The target is a DUF3127 domain-containing protein, possibly just one domain of it: MSLEMKGKLVKVLDLQSGTSKAGKQWVKQSFVIDTGGQYNSELCFNLFGQDKVDLLRDVTIGDEVTVLFNLSSREYKGNYYTSADAWKFKQSKEEKLDSFDNAFGDESPF

The starting binder is an antibody Fv, a heavy and a light variable domain, each numbered sequentially: VH: EVQLQQSGAELVKPGASVKLSCTASGFTITEYSMHWVKQRPEQGLEWIGRINLEYGIIRYDPKFQGKATITADTSSNSAYLQVSSLTSEDTAVYYCARSRKYSRIMNYWGQGTSVTVSS VL: DIQMTQTTSSLSASLGDRVTISCRASQDIVKVLNWYQQKPDGTVKLLIYYTNFLQSGVPSRFSGSGSGTDYSLTISNLEQEDVATYFCQQILQFPLTFGGGTKLEIK

In silico complex, binder last:
Amino acid sequence: MSLEMKGKLVKVLDLQSGTSKAGKQWVKQSFVIDTGGQYNSELCFNLFGQDKVDLLRDVTIGDEVTVLFNLSSREYKGNYYTSADAWKFKQSKEEKLDSFDNAFGDESPF
Amino acid sequence: EVQLQQSGAELVKPGASVKLSCTASGFTITEYSMHWVKQRPEQGLEWIGRINLEYGIIRYDPKFQGKATITADTSSNSAYLQVSSLTSEDTAVYYCARSRKYSRIMNYWGQGTSVTVSS
Amino acid sequence: DIQMTQTTSSLSASLGDRVTISCRASQDIVKVLNWYQQKPDGTVKLLIYYTNFLQSGVPSRFSGSGSGTDYSLTISNLEQEDVATYFCQQILQFPLTFGGGTKLEIK
Repeated sequence: MSLEMKGKLVKVLDLQSGTSKAGKQWVKQSFVIDTGGQYNSELCFNLFGQDKVDLLRDVTIGDEVTVLFNLSSREYKGNYYTSADAWKFKQSKEEKLDSFDNAFGDESPF
Repeated sequence: EVQLQQSGAELVKPGASVKLSCTASGFTITEYSMHWVKQRPEQGLEWIGRINLEYGIIRYDPKFQGKATITADTSSNSAYLQVSSLTSEDTAVYYCARSRKYSRIMNYWGQGTSVTVSS
Repeated sequence: DIQMTQTTSSLSASLGDRVTISCRASQDIVKVLNWYQQKPDGTVKLLIYYTNFLQSGVPSRFSGSGSGTDYSLTISNLEQEDVATYFCQQILQFPLTFGGGTKLEIK
């Protein structure tokens, strides 16, 4: 299922890390976008694992981004709790152009 | 085994340009990002920029826009740094380093290339 | 740009000492910070990434901590091979800036 949400990156939360009981290292980082809606316009997304957290390194606070994510819910004592787990970013046209406009090499689309 | 082999020392005149190379073995540069770092004598490290070859995206520290040019050649598995309009301020050791595509964790470094700009 | 400051430029200590090297960011970097070691011969190695993850092959006497703007590297049993200059680097946003370095010597 491919869900997308567009917004401005406004906050990056502290990176979390640890070692599981099985001895595997894990990393998680959450971030917040502002969708520009009238009420409660901020959405928090989670990135689980090194590969996903690494994706956030290509965006900067203030960037307009499109977040691709999955939704899931877990029941606990009769209540359902929903998570939005990001797995990819599409950058805005302006942000992508800025990246390529500053390049001097021919590999840049500009 | 992962290695980054950099080109040899350069003695160059003011106003000229120099092109430094960094050849990777044990990995393919298109699967990683390649970074360049400058260190003037008795000074700290300065990040110059990075190339991500998956999308051809190059990022520079604004201080190095127009001064430094990062390129790559996938057929030779090499990254390059060109430094133009050389002055004494460009006398430095230049390092290449790799990171996973987006992680920015520079986990392997080349040995460095000394560039001396002489009067 | 995020500035990284290592106010101690050089540090002398004895073998077996516990040494702490500090690094301050000009803004919250949410623990997205690395530490590097540069040996006297110029060789540079990653020690610690994401504040407190030890890079493979790095002795466990190295550790990192911090949050917000304040970070530190600790060497808990100083050995002769630890003579080096230590740099912090934020990798949260471009440009990926380094601290000025702290040179560690054995007295």

The target site combines a helical stretch from Gln50 to Asp58, the loop after it, and a neighbouring patch of strand and loop that includes Val12 to Leu15, Ser17 and Gln25. The helix carries the acidic Asp51, Asp54 and Asp58, along with Arg57. However plausible they look, all structures and binding effects here are predictions, not measurements. Each variant is built on the best design so far, the incumbent, and compared with it.

Upon light-chain V30N, the complex is predicted to form less readily. In the incumbent, this CDR-L1 valine rests against the target's Val12 and Leu13, and its backbone hydrogen-bonds to that of Leu15. The variant gives no reliable pose, but a polar amide plausibly suits this nonpolar patch poorly. Valine stays.

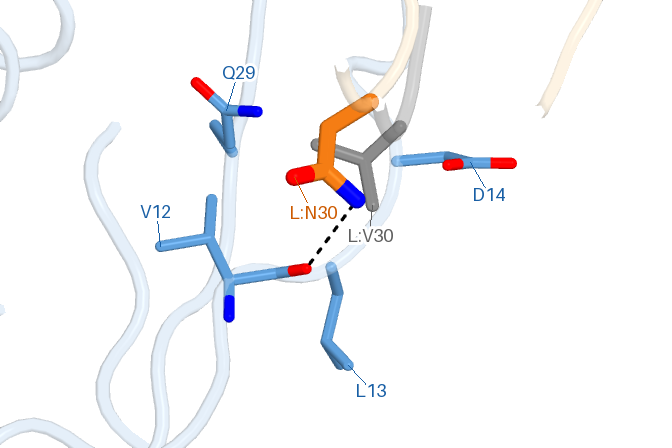
Light-chain V30N beside target Val12, Leu13, Asp14 and Gln29, with the old side chain gray, the new one orange and target residues blue. These views use one predicted model apiece and draw its polar contacts as dashes; some don't hold up in repeat predictions, and the text doesn't count them.

After heavy-chain Y55E together with light-chain N52I, predicted binding is better than the incumbent's. Heavy-chain Tyr55 in CDR-H2 has no stable contact, and its replacement brings a negative charge near the target's Asp58, normally a liability. Light-chain position 52 in CDR-L2 only grazes the target's Ser17 with either residue. The pose shifts, but these contacts do not explain the gain, and neither edit can be credited alone. Both are carried forward.

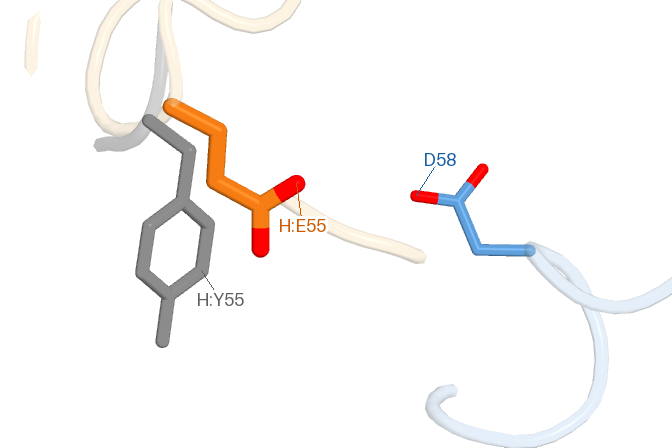
Heavy-chain Y55E near target Asp58.

After light-chain V32Q, the computed affinity is much lower. Val32 in CDR-L1 lies against the target's Arg57, whose long aliphatic stem can serve as a nonpolar surface. With glutamine, no dependable pose emerges, suggesting that a longer, polar side chain fits badly here. The edit is dropped.

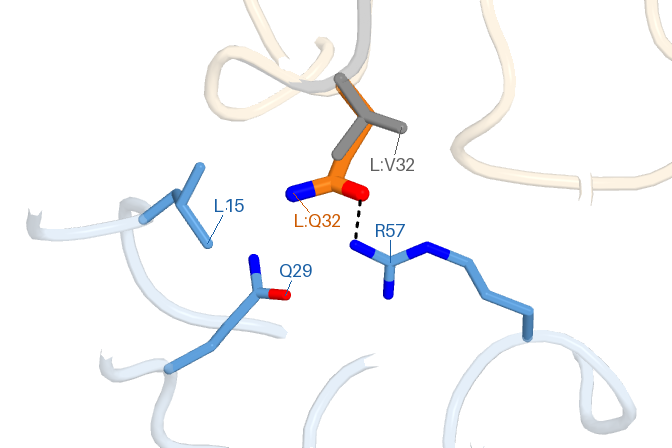
Light-chain V32Q with target Leu15, Gln29 and Arg57.

The heavy-chain Y102V variant is modelled as about as good a binder as the incumbent. Tyr102 in CDR-H3 leans on the target's Leu55 and Asp58, and the smaller valine reaches both as well. The aromatic ring therefore seems dispensable, but a tie leaves the incumbent in place.

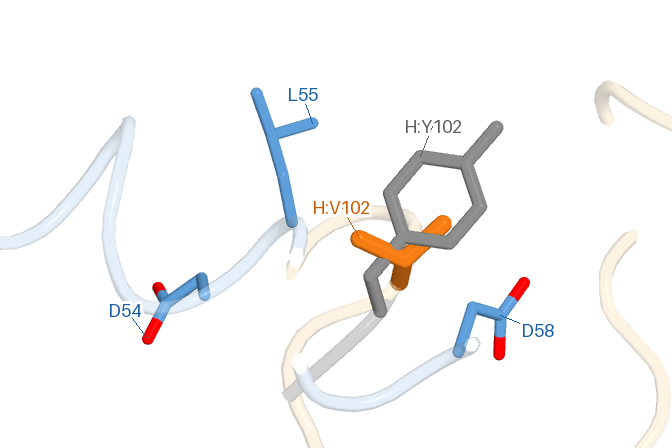
Heavy-chain Y102V with target Asp54, Leu55 and Asp58.

The heavy-chain I57L variant and the incumbent are predicted to bind about equally. Ile57 in CDR-H2 holds no lasting contact in the incumbent, and leucine merely brushes the target's Asp58, Glu95 and Lys96. Exchanging similar side chains at the rim probably matters little, and isoleucine is kept.

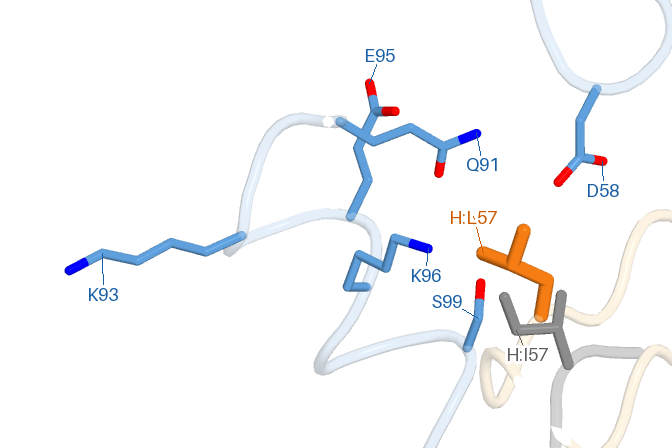
Heavy-chain I57L with target residues including Asp58, Glu95 and Lys96.

For heavy-chain S103R, the prediction is much worse binding. Ser103 in CDR-H3 sits against the target's Asp54. Arginine might seem a natural partner for an aspartate, yet the variant has no trustworthy pose. The likely problem is room, since complementary charge helps only if the side chain fits. Serine stays.

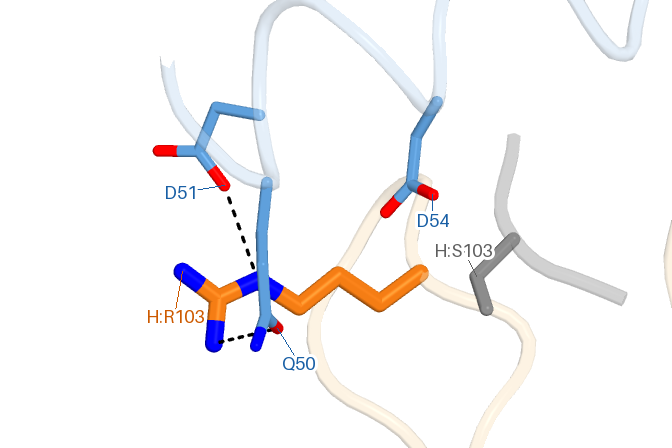
Heavy-chain S103R with target Gln50, Asp51 and Asp54.

Upon heavy-chain Y102S, the modelled complex forms about as readily. Tyrosine's packing against the target's Leu55 and Asp58 gives way to a hydrogen bond from serine to Asp58. The pose moves, and heavy-chain Ser103 loses its contact with the target's Asp54. Gains and losses may roughly cancel, and the incumbent stands.

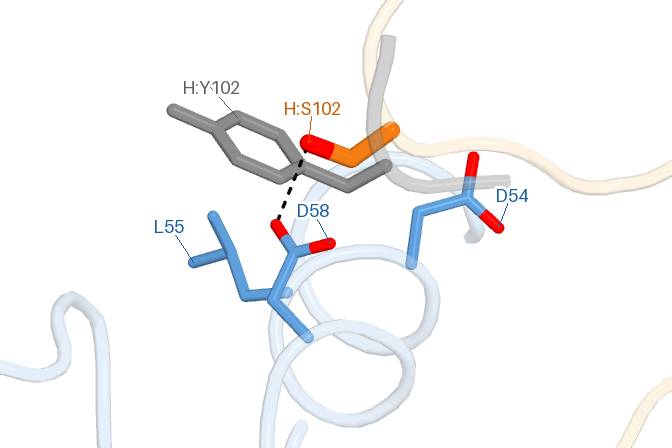
Heavy-chain Y102S with target Asp54, Leu55 and Asp58.

With heavy-chain Y102R and light-chain V32Y together, predicted binding is far worse than the incumbent's. The original residues cover the target's Leu55 and Asp58, and its Arg57, respectively, and the variant cannot be placed with confidence. Crowding at light-chain 32 is a reasonable suspect, given the glutamine result, but the heavy-chain arginine could also be responsible. Neither edit is kept.

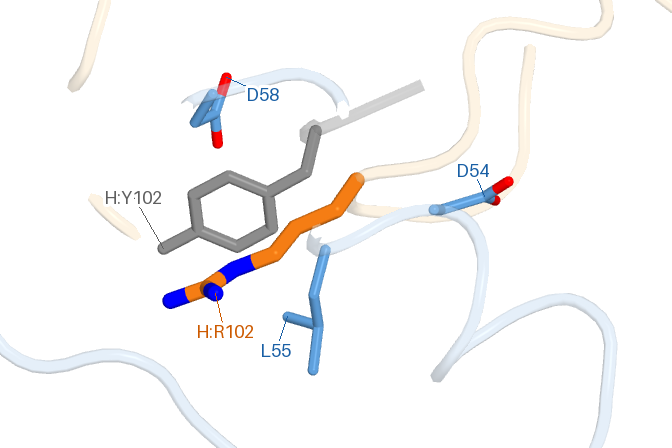
Heavy-chain Y102R with target Asp54, Leu55 and Asp58.

After light-chain F94P, the predicted affinity is higher. Phe94 in CDR-L3 only skims the target's Arg57, Asp58 and Thr60, and proline skims just Thr60. The gains appear elsewhere as the pose shifts: heavy-chain Arg59 meets the target's Glu95, and light-chain framework residue Tyr49 hydrogen-bonds to the target's Gln50. Proline restricts the backbone, so it may shape the loop favorably, or simply remove an awkward ring. This variant becomes the incumbent.

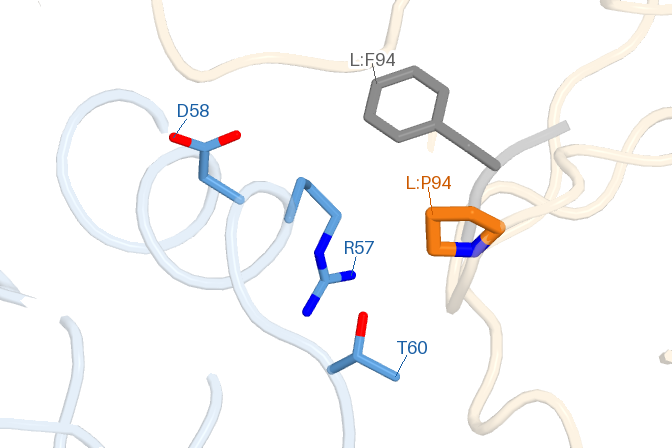
Light-chain F94P with target Arg57, Asp58 and Thr60.

The light-chain V30H variant is predicted to be a worse binder. Histidine retains valine's contacts with the target's Val12 to Leu15 and adds hydrogen bonds to Asp14 and the Val12 backbone. However, the pose shifts, parting light-chain Lys31 from the target's Leu15 and heavy-chain Arg59 from its Glu95. Together with the asparagine result, this suggests that a compact nonpolar residue is worth more here than added polar bonds. Valine remains.

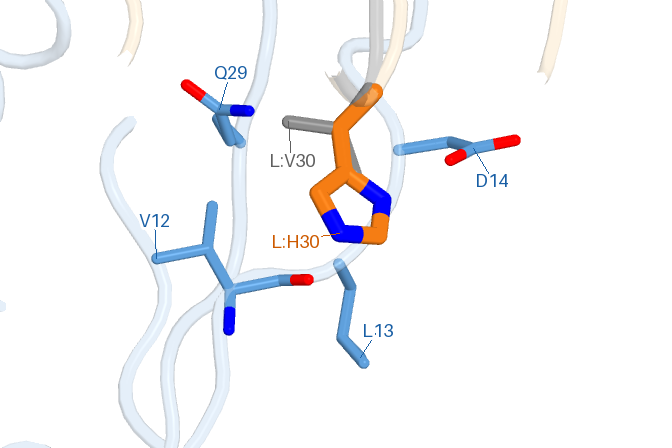
Light-chain V30H with target Val12, Leu13, Asp14 and Gln29.

The variant combining heavy-chain L53Y and light-chain D28R binds more weakly in the prediction. Heavy-chain position 53 in CDR-H2 makes no consistent contact either way. In CDR-L1, arginine turns a like-charge encounter with the target's Asp14 into a salt bridge. But in the shifted pose, heavy-chain Arg100 loses its salt bridge to the target's Asp51, and heavy-chain Arg59 leaves the target's Glu95. Those losses may outweigh the local repair, though the cause cannot be assigned to one edit. Both are discarded.

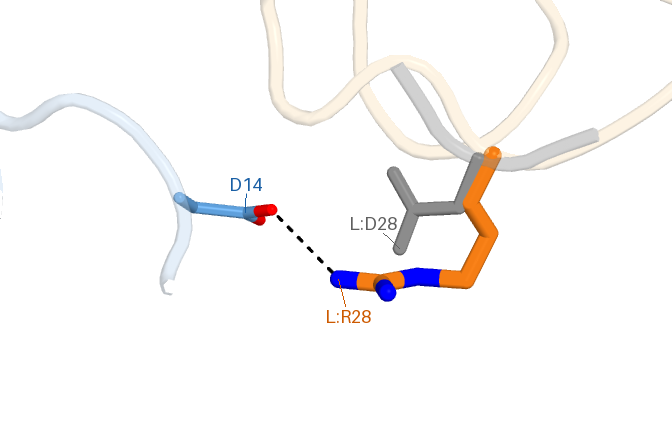
Light-chain D28R near target Asp14.

For light-chain Y50A, expect much worse binding. Tyr50 in CDR-L2 spans both parts of the site, with its ring against the target's Leu15 and Val53 and a hydrogen bond to Asp54. Alanine scarcely reaches Leu15. As the pose changes, the heavy-chain Arg100 salt bridge to the target's Asp54 and the light-chain Tyr49 bond to its Gln50 also disappear. A new hydrogen bond from heavy-chain Ser103 to the target's Asp54 apparently cannot compensate. Tyrosine stays.

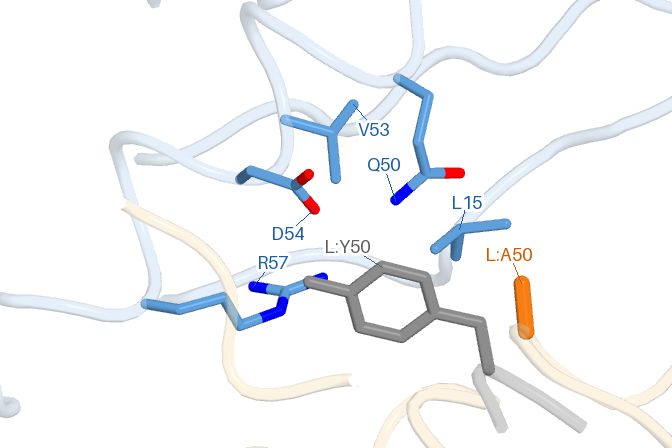
Light-chain Y50A with target Leu15, Gln50, Val53, Asp54 and Arg57.

Upon heavy-chain I58L plus Y102F, the complex is predicted to form about as readily. Position 58 in CDR-H2 gives up its contact with the target's Leu97, while phenylalanine keeps tyrosine's contact with the target's Leu55 and adds Asp58. The pose shifts, separating heavy-chain Glu55 from the target's Asp58 but bringing heavy-chain Arg104 near the like-charged target Arg57. These trades seem to balance, and neither edit is adopted.

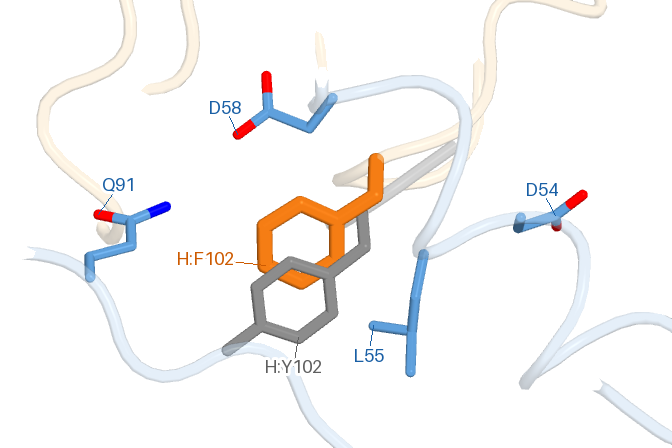
Heavy-chain Y102F with target Asp54, Leu55, Asp58 and Gln91.

After heavy-chain R104Y, computed binding is far better than the incumbent's. Arg104 in CDR-H3 hydrogen-bonds to the backbone of the target's Arg57 and lies against that residue, pairing two positive side chains. Tyrosine packs against both Arg57 and Asp58 and hydrogen-bonds to Asp58. A neutral ring with a hydroxyl plausibly suits these oppositely charged neighbours better.

The pose also adjusts. Heavy-chain Arg59 moves from the target's Glu95 to its Asp58, and heavy-chain Glu55 moves clear of that aspartate. Heavy-chain Ser103 hydrogen-bonds to the target's Asp54, and light-chain Val32 reaches its Leu15. The edit is carried forward.

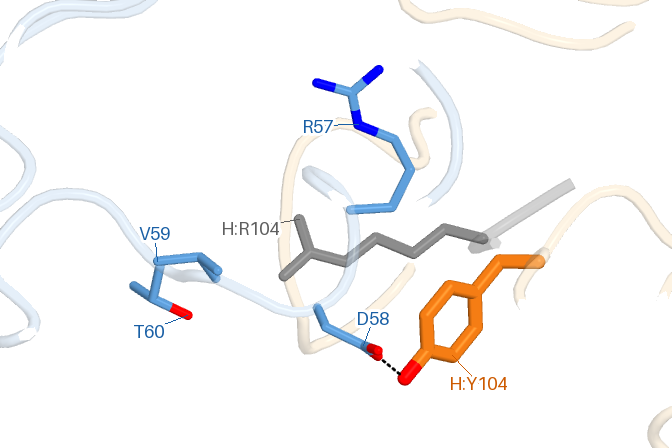
Heavy-chain R104Y with target Arg57, Asp58, Val59 and Thr60.

After light-chain F53L, the predicted affinity is about the same. Phe53 in CDR-L2 covers the target's Ser17, Gln25 and Val27, while leucine misses Val27. Nearby light-chain residues gain contacts with the target's Ser17 and Gln25, though light-chain Lys31 loses the target's Leu15. The exchange appears even, so phenylalanine remains.

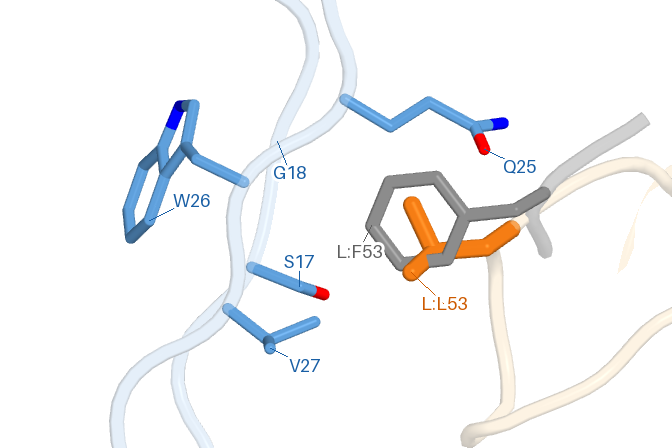
Light-chain F53L with target residues including Ser17, Gln25 and Val27.

The best design overall carries heavy-chain Y55E and R104Y with light-chain N52I and F94P. It has a confidently modelled interface and is predicted to bind far better than the start: VH: EVQLQQSGAELVKPGASVKLSCTASGFTITEYSMHWVKQRPEQGLEWIGRINLEEGIIRYDPKFQGKATITADTSSNSAYLQVSSLTSEDTAVYYCARSRKYSYIMNYWGQGTSVTVSS VL: DIQMTQTTSSLSASLGDRVTISCRASQDIVKVLNWYQQKPDGTVKLLIYYTIFLQSGVPSRFSGSGSGTDYSLTISNLEQEDVATYFCQQILQPPLTFGGGTKLEIK

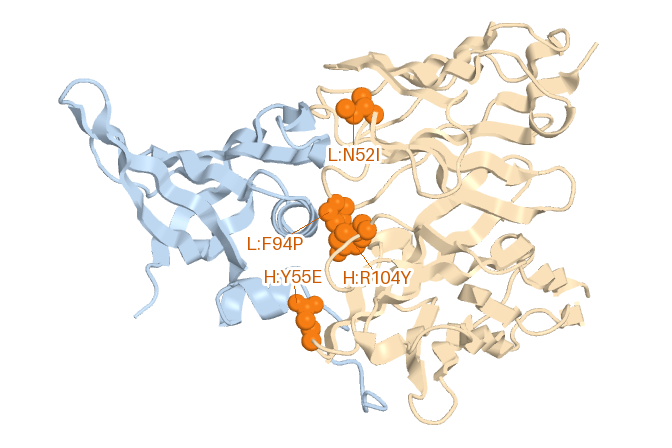
The whole final complex, with the target pale blue, the binder pale orange and side chains that differ from the start as orange spheres.

Against this target, the predictions favor a binder that grips both the helix and the patch around Leu15. On the light chain, they favor compact nonpolar valines at 30 and 32, facing the target's Val12 to Leu15 and Arg57. They also favor tyrosine at 50, linking the target's Leu15, Val53 and Asp54, and proline over phenylalanine at 94. On the heavy chain, they favor a small serine at 103 against the target's Asp54 and tyrosine at 104 across its Arg57 and Asp58. Heavy-chain Arg50 and Arg59 form salt bridges with the target's Asp58, and heavy-chain Arg100 with its Asp51, although none of the three was varied.

Heavy-chain 102 accepts several uncharged side chains, and heavy-chain 57 and light-chain 53 accept leucine. The predictions argue against larger or polar residues at light-chain 30 and 32, against removing the ring at light-chain 50, and against arginine at heavy-chain 103 or 104. They also caution against adding a hydrogen bond or salt bridge at the cost of contacts elsewhere in the interface.